A helical minibinder against a Bacillota DNA-binding protein

The starting design was a three-helix minibinder of 76 residues, set against a mostly helical surface of its target, a DNA-binding protein from Bacillota. All structures and binding outcomes here were estimated by computation, and none was measured.

Target sequence: MGITAITKETRRMSYDEVLESCGMMQLKCLAALVFVGLPLTANELAKKMANSGAIPYFDRNFVHPRLNELVEKGLVEVKGKRKCTVTGKTCAEYYLSDEGMKVILQLL

Starting binder: MSIKEKAKLLVKVIFNFFRDEGLSDDENDPEEKYRLFFDYLKKNARKYVDKKKADEYDKKLDKKMDEYIEELEEEQ

Modelled complex:
């Protein structure tokens, strides 16, 4: 097995590993962020997804744990803090990282 | 769920956002909806890349659009 063959196989497996490791709800969150095109709080994202039917009803708990998981994976980033339009409270806002954008666009 | 099945479900999810924002309607035929959808994605993807990468992404998205339209025709 040559170095080139190992590099090719490793690169392909890493890519498939990222996609396989993402649950459907994580992917839905990434897709919603891509569509909106700007950072959202967890509650704003949950409300958007509930209104579209991506989740069955508005509940932050469908979304916020997924955002934390995606941050840990490096696919989403906390972009700052701002006043949430849903709650009126200052909280973190999230958007895709460069890697997260590449993953979602390549999946599509 | 396979990667292909995940991709199809994501397209449907994004279509629902697209419709909810009034960017398409029920009278667009399915092929027209796919074309509108992928044109929107190409516009958004260009925000993050230089021209060479944008052309590369455009080509990938066009190929993906053709695949979805081809599958739609096979199902009819």
């Amino acid at each position: 097995m040559g170095i080139t063959a190992i590099t090719k196989e490793t690169r392909r497996m890493s890519y498939d590993e990222v996609l396989e490791s993402c649950g459907m709800m994580q992917l839905k969150c990434l897709a919603a962020l891509v569509f909106v095109g700007l950072p959202l709080t967890a509650n704003e994202l949950a409300k958007k997804m509930a209104n579209s039917g991506a989740i069955p009803y508005f509940d932050r708990n469908f979304v916020h744990p997924r955002l934390n998981e995606l941050v840990e994976k490096g696919l989403v980033e906390v972009k700052g803090k701002r006043k949430c339009t849903v709650t009126g409270k200052t909280c973190a806002e999230y958007y895709l990282s460069d890697e997260g954008m590449k993953v979602i666009l390549q999946l599509l | 769920m396979s990667i292909k099945e995940k991709a199809k479900l994501l397209v449907k999810v994004i279509f629902n956002f697209f419709r909810d924002e009034g960017l398409s309607d029920d009278e667009n035929d399915p092929e027209e909806k796919y074309r509108l959808f992928f044109d929107y994605l190409k516009k958004n993807a260009r925000k993050y890349v230089d021209k060479k990468k944008a052309d590369e992404y455009d080509k990938k998205l066009d190929k993906k659009m053709d695949e979805y339209i081809e599958e739609l025709e096979e199902e009819q």

The binder's first helix supplied most of the interface. Its Lys6 hydrogen-bonded to the target backbone, while Leu10, Ile14 and Phe17 lay along a largely nonpolar surface, and Glu21 formed a salt bridge with target Lys48. Tyr40 and Tyr48 reached across from the second helix, and Lys64 from the third. Each candidate carried swaps in the binder and was compared with the incumbent, the best design up to that point.

In silico, the affinity of the p.Ile14Ala + p.Asn16Asp + p.Tyr68Asn candidate declined relative to the starting design. Ile14 had rested against target Ala31 and Leu108, whereas Asn16 and Tyr68 only grazed the target. Lost nonpolar bulk at position 14 was a plausible cause, but the candidate could not be placed reliably.

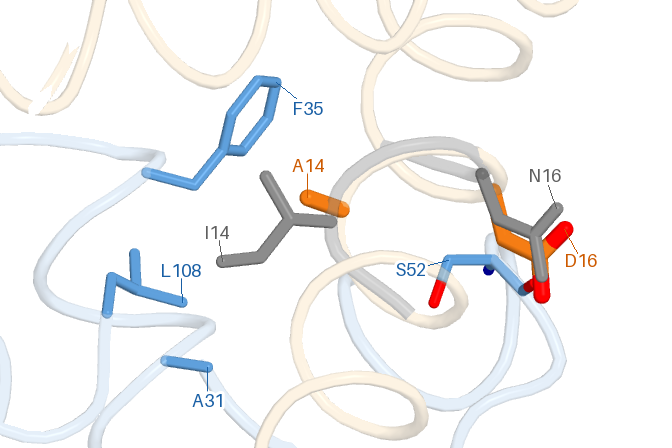
The p.Ile14Ala + p.Asn16Asp swaps, with old side chains gray, new ones orange, and target Ala31, Phe35, Ser52 and Leu108 blue. Only one of the repeated predictions is pictured each time, with dashes for its possible hydrogen bonds; the text goes by what most predictions agree on, which may be fewer bonds.

The binder was changed by p.Leu10Met + p.Leu41Glu, and predicted binding was impaired. Leu10 had nestled among target Met24, Leu27 and Leu107, and Leu41, in the second helix, had brushed Val34 and Leu108. No dependable pose emerged, though a carboxylate would probably be costly among such oily neighbours.

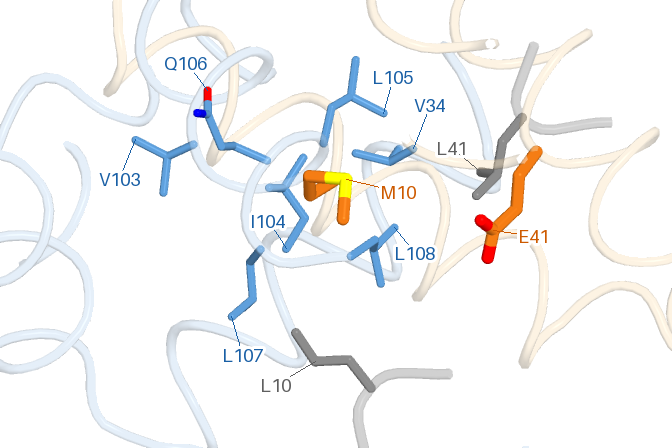
The p.Leu10Met + p.Leu41Glu candidate laid onto the earlier pose, with target Val34 and Val103 through Leu108.

The expected effect of p.Leu10Trp + p.Leu23Ser + p.Lys64Met on affinity was detrimental. Loop residue Leu23 had touched target Phe35, and Lys64 had hydrogen-bonded to the backbone of target Leu108, which a methionine side chain cannot do. Tryptophan may also have crowded position 10, but the new arrangement was uncertain.

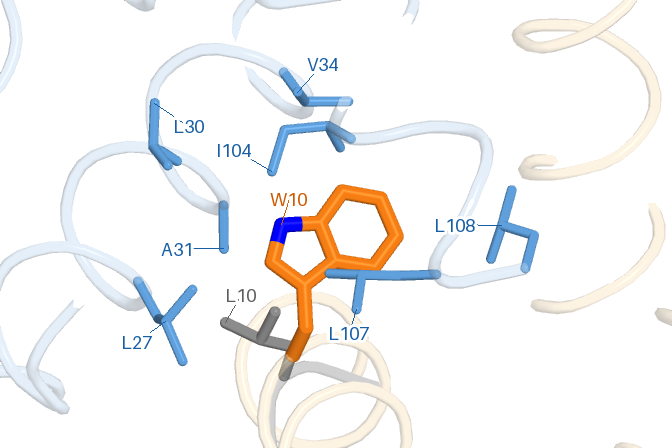
The p.Leu10Trp swap among target Leu27, Ala31, Ile104 and Leu107.

In the p.Ala7Ile + p.Leu9Phe + p.Phe17Ile candidate, modelled recognition of the target was poorer. Ala7 had met target Leu107, Leu9 had met Met24, and Phe17 had spanned Ala32, Phe35, Lys48, Met49 and Ser52. Losing that broad ring may have mattered, although there was no trustworthy complex to inspect.

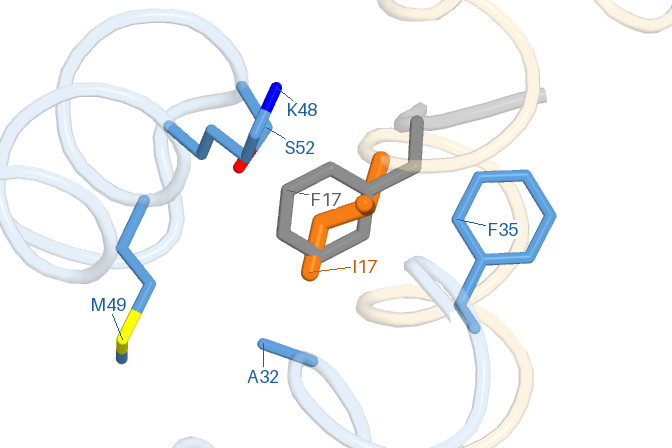
The p.Phe17Ile swap beside target Ala32, Phe35, Lys48, Met49 and Ser52.

Computed affinity fell below the incumbent's with p.Leu10Asp + p.Phe18Ile. Aspartate put a charge where Leu10 had occupied a hydrophobic patch, and isoleucine removed a ring that had leaned on target Phe35. Either could have hurt, and the binder's placement was unresolved.

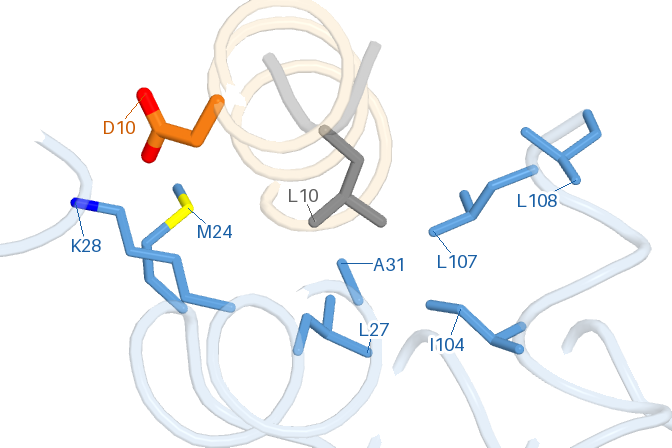
The p.Leu10Asp swap near target Met24, Leu27, Lys28 and Leu107.

Next came p.Lys6Asp + p.Leu10Phe + p.Tyr48Lys, which weakened predicted binding. Lys6 had donated hydrogen bonds to the backbone of target Leu19 and Cys22, a role aspartate cannot fill, and Tyr48 had lain against target Tyr95 and Met101. Where the replacements would sit remained unclear.

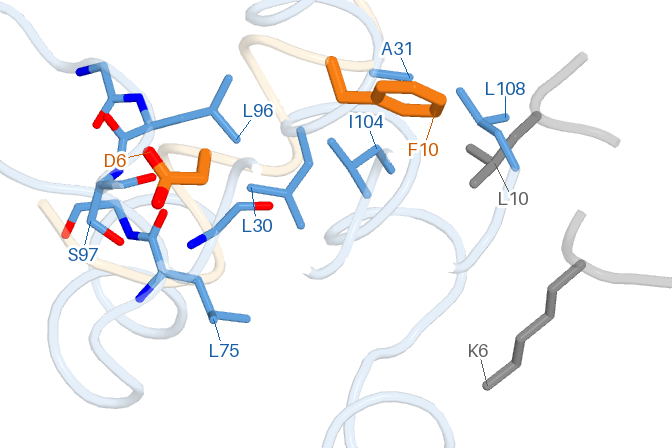
The p.Lys6Asp + p.Leu10Phe swaps laid onto the earlier pose, with target Leu30, Ala31, Tyr95 and Ile104.

For p.Asn16Ile + p.Glu21Arg + p.Tyr48Glu, the computed effect on affinity was unfavorable. Arginine replaced the acidic partner of target Lys48 with a like charge, and glutamate replaced the ring beside target Met101. Repulsion and lost packing were reasonable guesses, with no reliable pose to check them against.

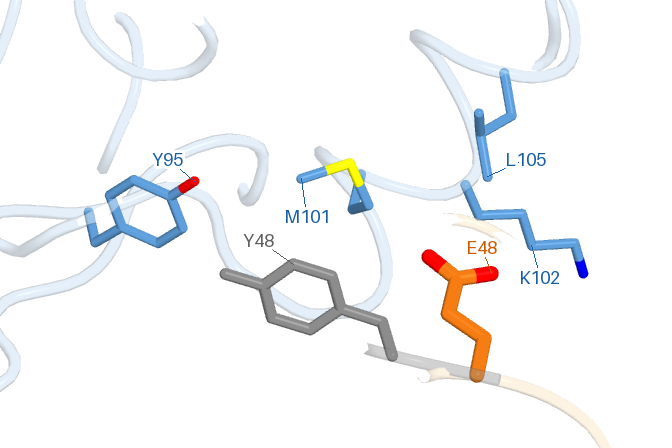
The p.Tyr48Glu swap beside target Tyr95, Met101, Lys102 and Leu105.

With p.Asp20Ala + p.Ala45Met, predicted recognition was far better. Asp20 had only skimmed target Asn51 and Ser52, whereas alanine settled against Ser52. In the second helix, Ala45 had scarcely reached target Leu105, whereas the longer methionine lay against both Met101 and Leu105. Filling that nonpolar space and shedding a charge at the rim may each have helped. Both swaps were carried forward in the new incumbent.

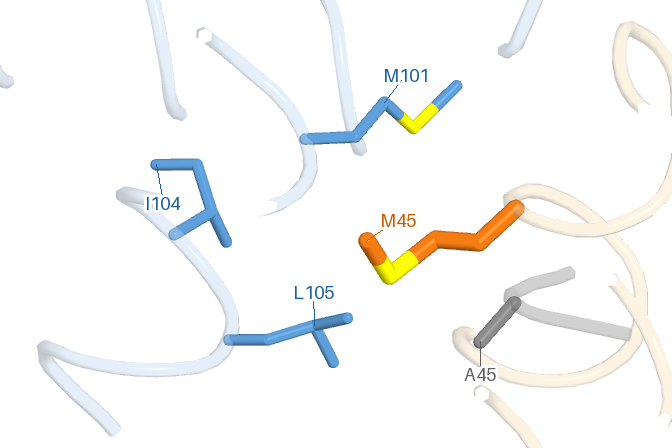
The p.Ala45Met swap with target Met101, Ile104 and Leu105.

In silico, p.Ala7Val + p.Ile14Met + p.Lys47Arg improved affinity over that incumbent. Val7 kept target Leu107 and added Leu108. Met14 kept target Ala31 and extended to Val34 and Phe35, perhaps because its unbranched chain could follow the surface. In the second helix, Arg47 hydrogen-bonded to the backbone of target Gly37, which lysine had merely approached. No swap could be credited alone, and all three passed into the new incumbent.

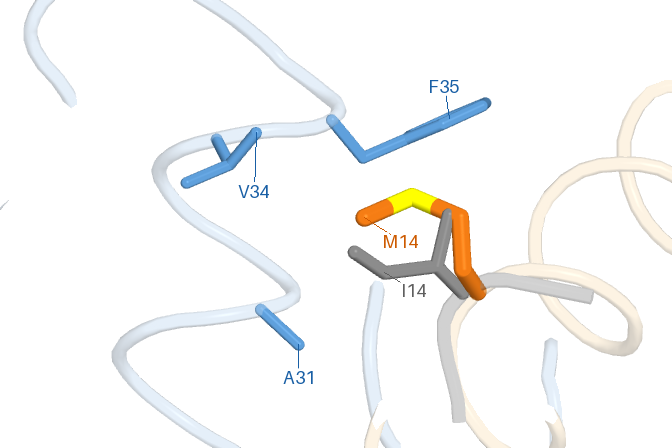
The p.Ile14Met swap with target Ala31, Val34 and Phe35.

The binder then received p.Leu9Phe + p.Tyr48Ser, and modelled binding was severely impaired. In the incumbent, Tyr48 hydrogen-bonded to target Tyr95 and covered the stretch from there to Asp98, along with Met101. Serine retained only a glancing touch on Met101. Phe9 kept target Met24 and Leu27 and added Lys28, so the missing tyrosine seemed the likelier cause.

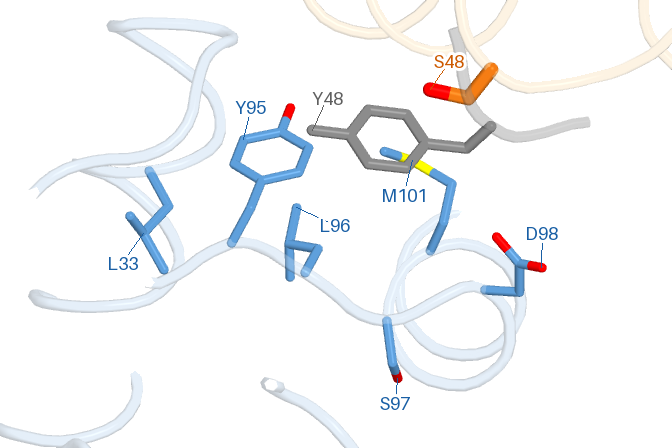
The p.Tyr48Ser swap beside target Tyr95 through Asp98 and Met101.

The predicted effect of p.Val13Thr + p.Asn16Asp + p.Phe17Ile on affinity was strongly detrimental. Ile17 still met target Ala32, Phe35 and Ser52 but fell short of Lys48 and Met49. Thr13 kept target Ala31 and added Lys28, while position 16 stayed marginal. The shorter reach at 17 probably contributed, as might the added polarity at 13 and 16.

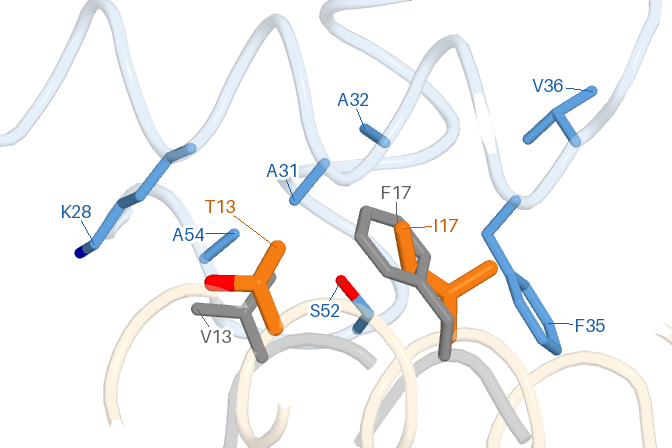
The p.Val13Thr + p.Phe17Ile swaps with target Lys28, Ala31, Ala32, Phe35 and Ser52.

In the p.Phe18Ala + p.Tyr48Ser candidate, computed recognition was much poorer. Ala18 hardly reached target Phe35, where phenylalanine had packed, and Ser48 again gave up the hydrogen bond and packing around target Tyr95. Small side chains apparently could not cover what the rings had covered.

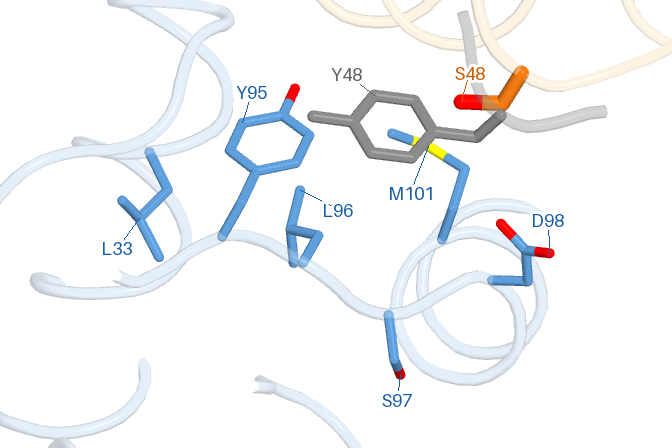
The p.Tyr48Ser swap with target Leu33, Tyr95, Asp98 and Met101.

Modelled affinity dropped far below the incumbent's with p.Ala20Glu + p.Leu41Pro. Ala20 had sat against target Ser52, and Leu41 by now lay among target Met101, Ile104, Leu105 and Leu108. The candidate had no convincing pose. Proline probably disturbed the second helix and its hydrophobic face, while glutamate returned a charge to position 20.

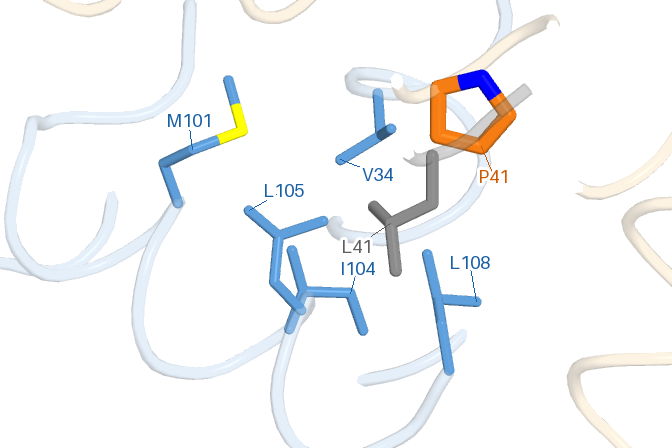
The p.Leu41Pro swap among target Val34, Met101, Ile104, Leu105 and Leu108.

Changing the binder by p.Phe17Trp + p.Phe18Leu greatly weakened predicted binding. Trp17 kept target Phe35 and Ser52 and picked up Val36, but lost Ala32, Lys48 and Met49. Leu18 let go of target Phe35 and found no stable partner. The larger ring seemed to fit differently, suggesting that shape mattered as well as aromatic character.

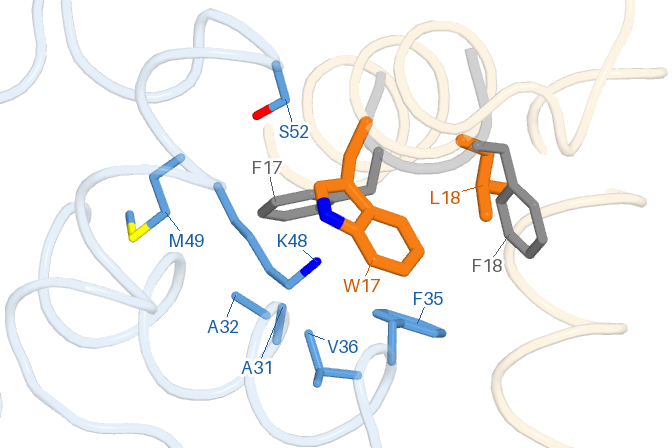
The p.Phe17Trp + p.Phe18Leu swaps near target Ala32, Phe35, Val36, Met49 and Ser52.

No net effect on affinity was expected from p.Ile3Lys + p.Lys6Met + p.Leu9Phe. Lys3 touched target Leu107, as isoleucine had. Met6 gave up a hydrogen bond to the backbone of target Leu19 and a salt bridge with Glu20, yet packed against both residues, and Phe9 again added target Lys28. Either this end of the first helix was tolerant or gains offset losses. The incumbent stayed.

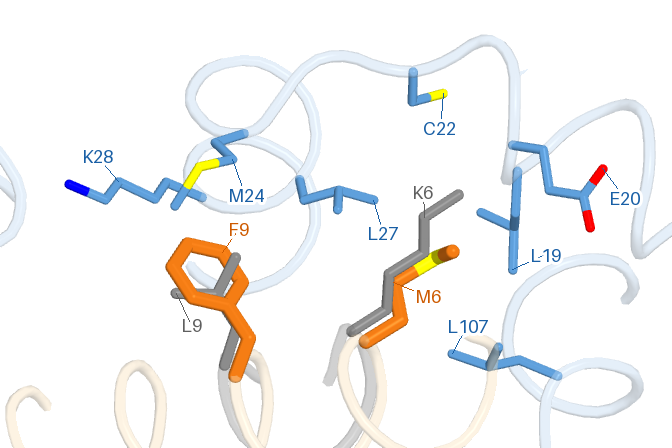
The p.Lys6Met + p.Leu9Phe swaps with target Leu19, Glu20, Met24, Leu27 and Lys28.

In the p.Phe17Val + p.Met45Lys candidate, predicted recognition was poorer. Of the phenylalanine's target partners, Val17 retained only Ala32. Lys45 still lay against target Met101 and Leu105, presumably through its aliphatic stem. The contacts did not explain why this decline was milder than those of the recent Ile17 and Trp17 candidates.

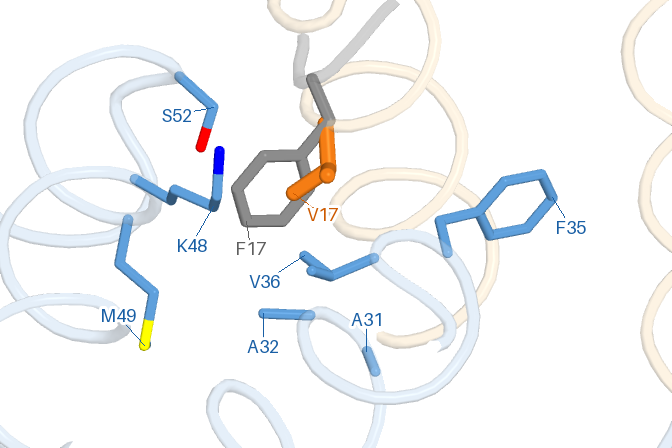
The p.Phe17Val swap beside target Ala32, Phe35, Lys48, Met49 and Ser52.

The best design overall carried p.Ala7Val + p.Ile14Met + p.Asp20Ala + p.Ala45Met + p.Lys47Arg. Its interface was modelled with confidence, and its predicted binding was far better than the starting design's.

Final binder: MSIKEKVKLLVKVMFNFFRAEGLSDDENDPEEKYRLFFDYLKKNMRRYVDKKKADEYDKKLDKKMDEYIEELEEEQ

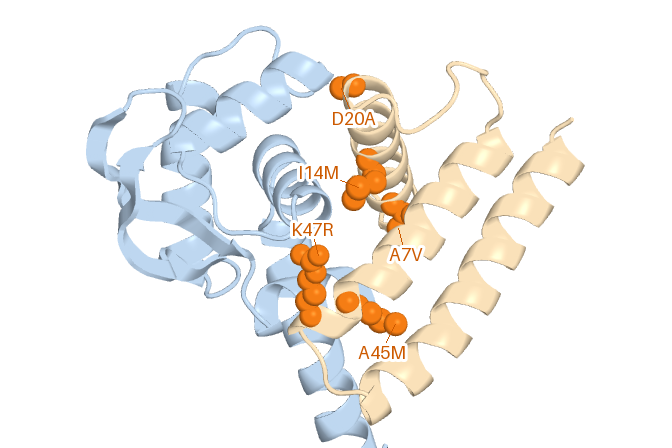
The whole final complex, with the target pale blue, the binder pale orange, and side chains that differ from the start as orange spheres.

For this target, the predictions favored a broad hydrophobic face built mainly from the binder's first two helices. Aromatic residues appeared to anchor it: Phe17 between target Ala32, Phe35 and Met49, Phe18 on target Phe35, and Tyr48 along target Tyr95 and Met101. Leucines at binder positions 10 and 41 suited the nonpolar side of the target's last helix. The favored sets of swaps supplied valine at 7, long flexible methionines at 14 and 45, a small neutral residue at 20, and an arginine at 47 that reached the target backbone. Positions 3, 6 and 9 tolerated a joint change.

The predictions disfavored candidates that shrank or reshaped the aromatic anchors, replaced Leu10, put charge into the hydrophobic face, reversed the charge opposite target Lys48, or placed proline in the second helix. Because every swap came with others, these preferences were firmer for the combinations than for any single residue.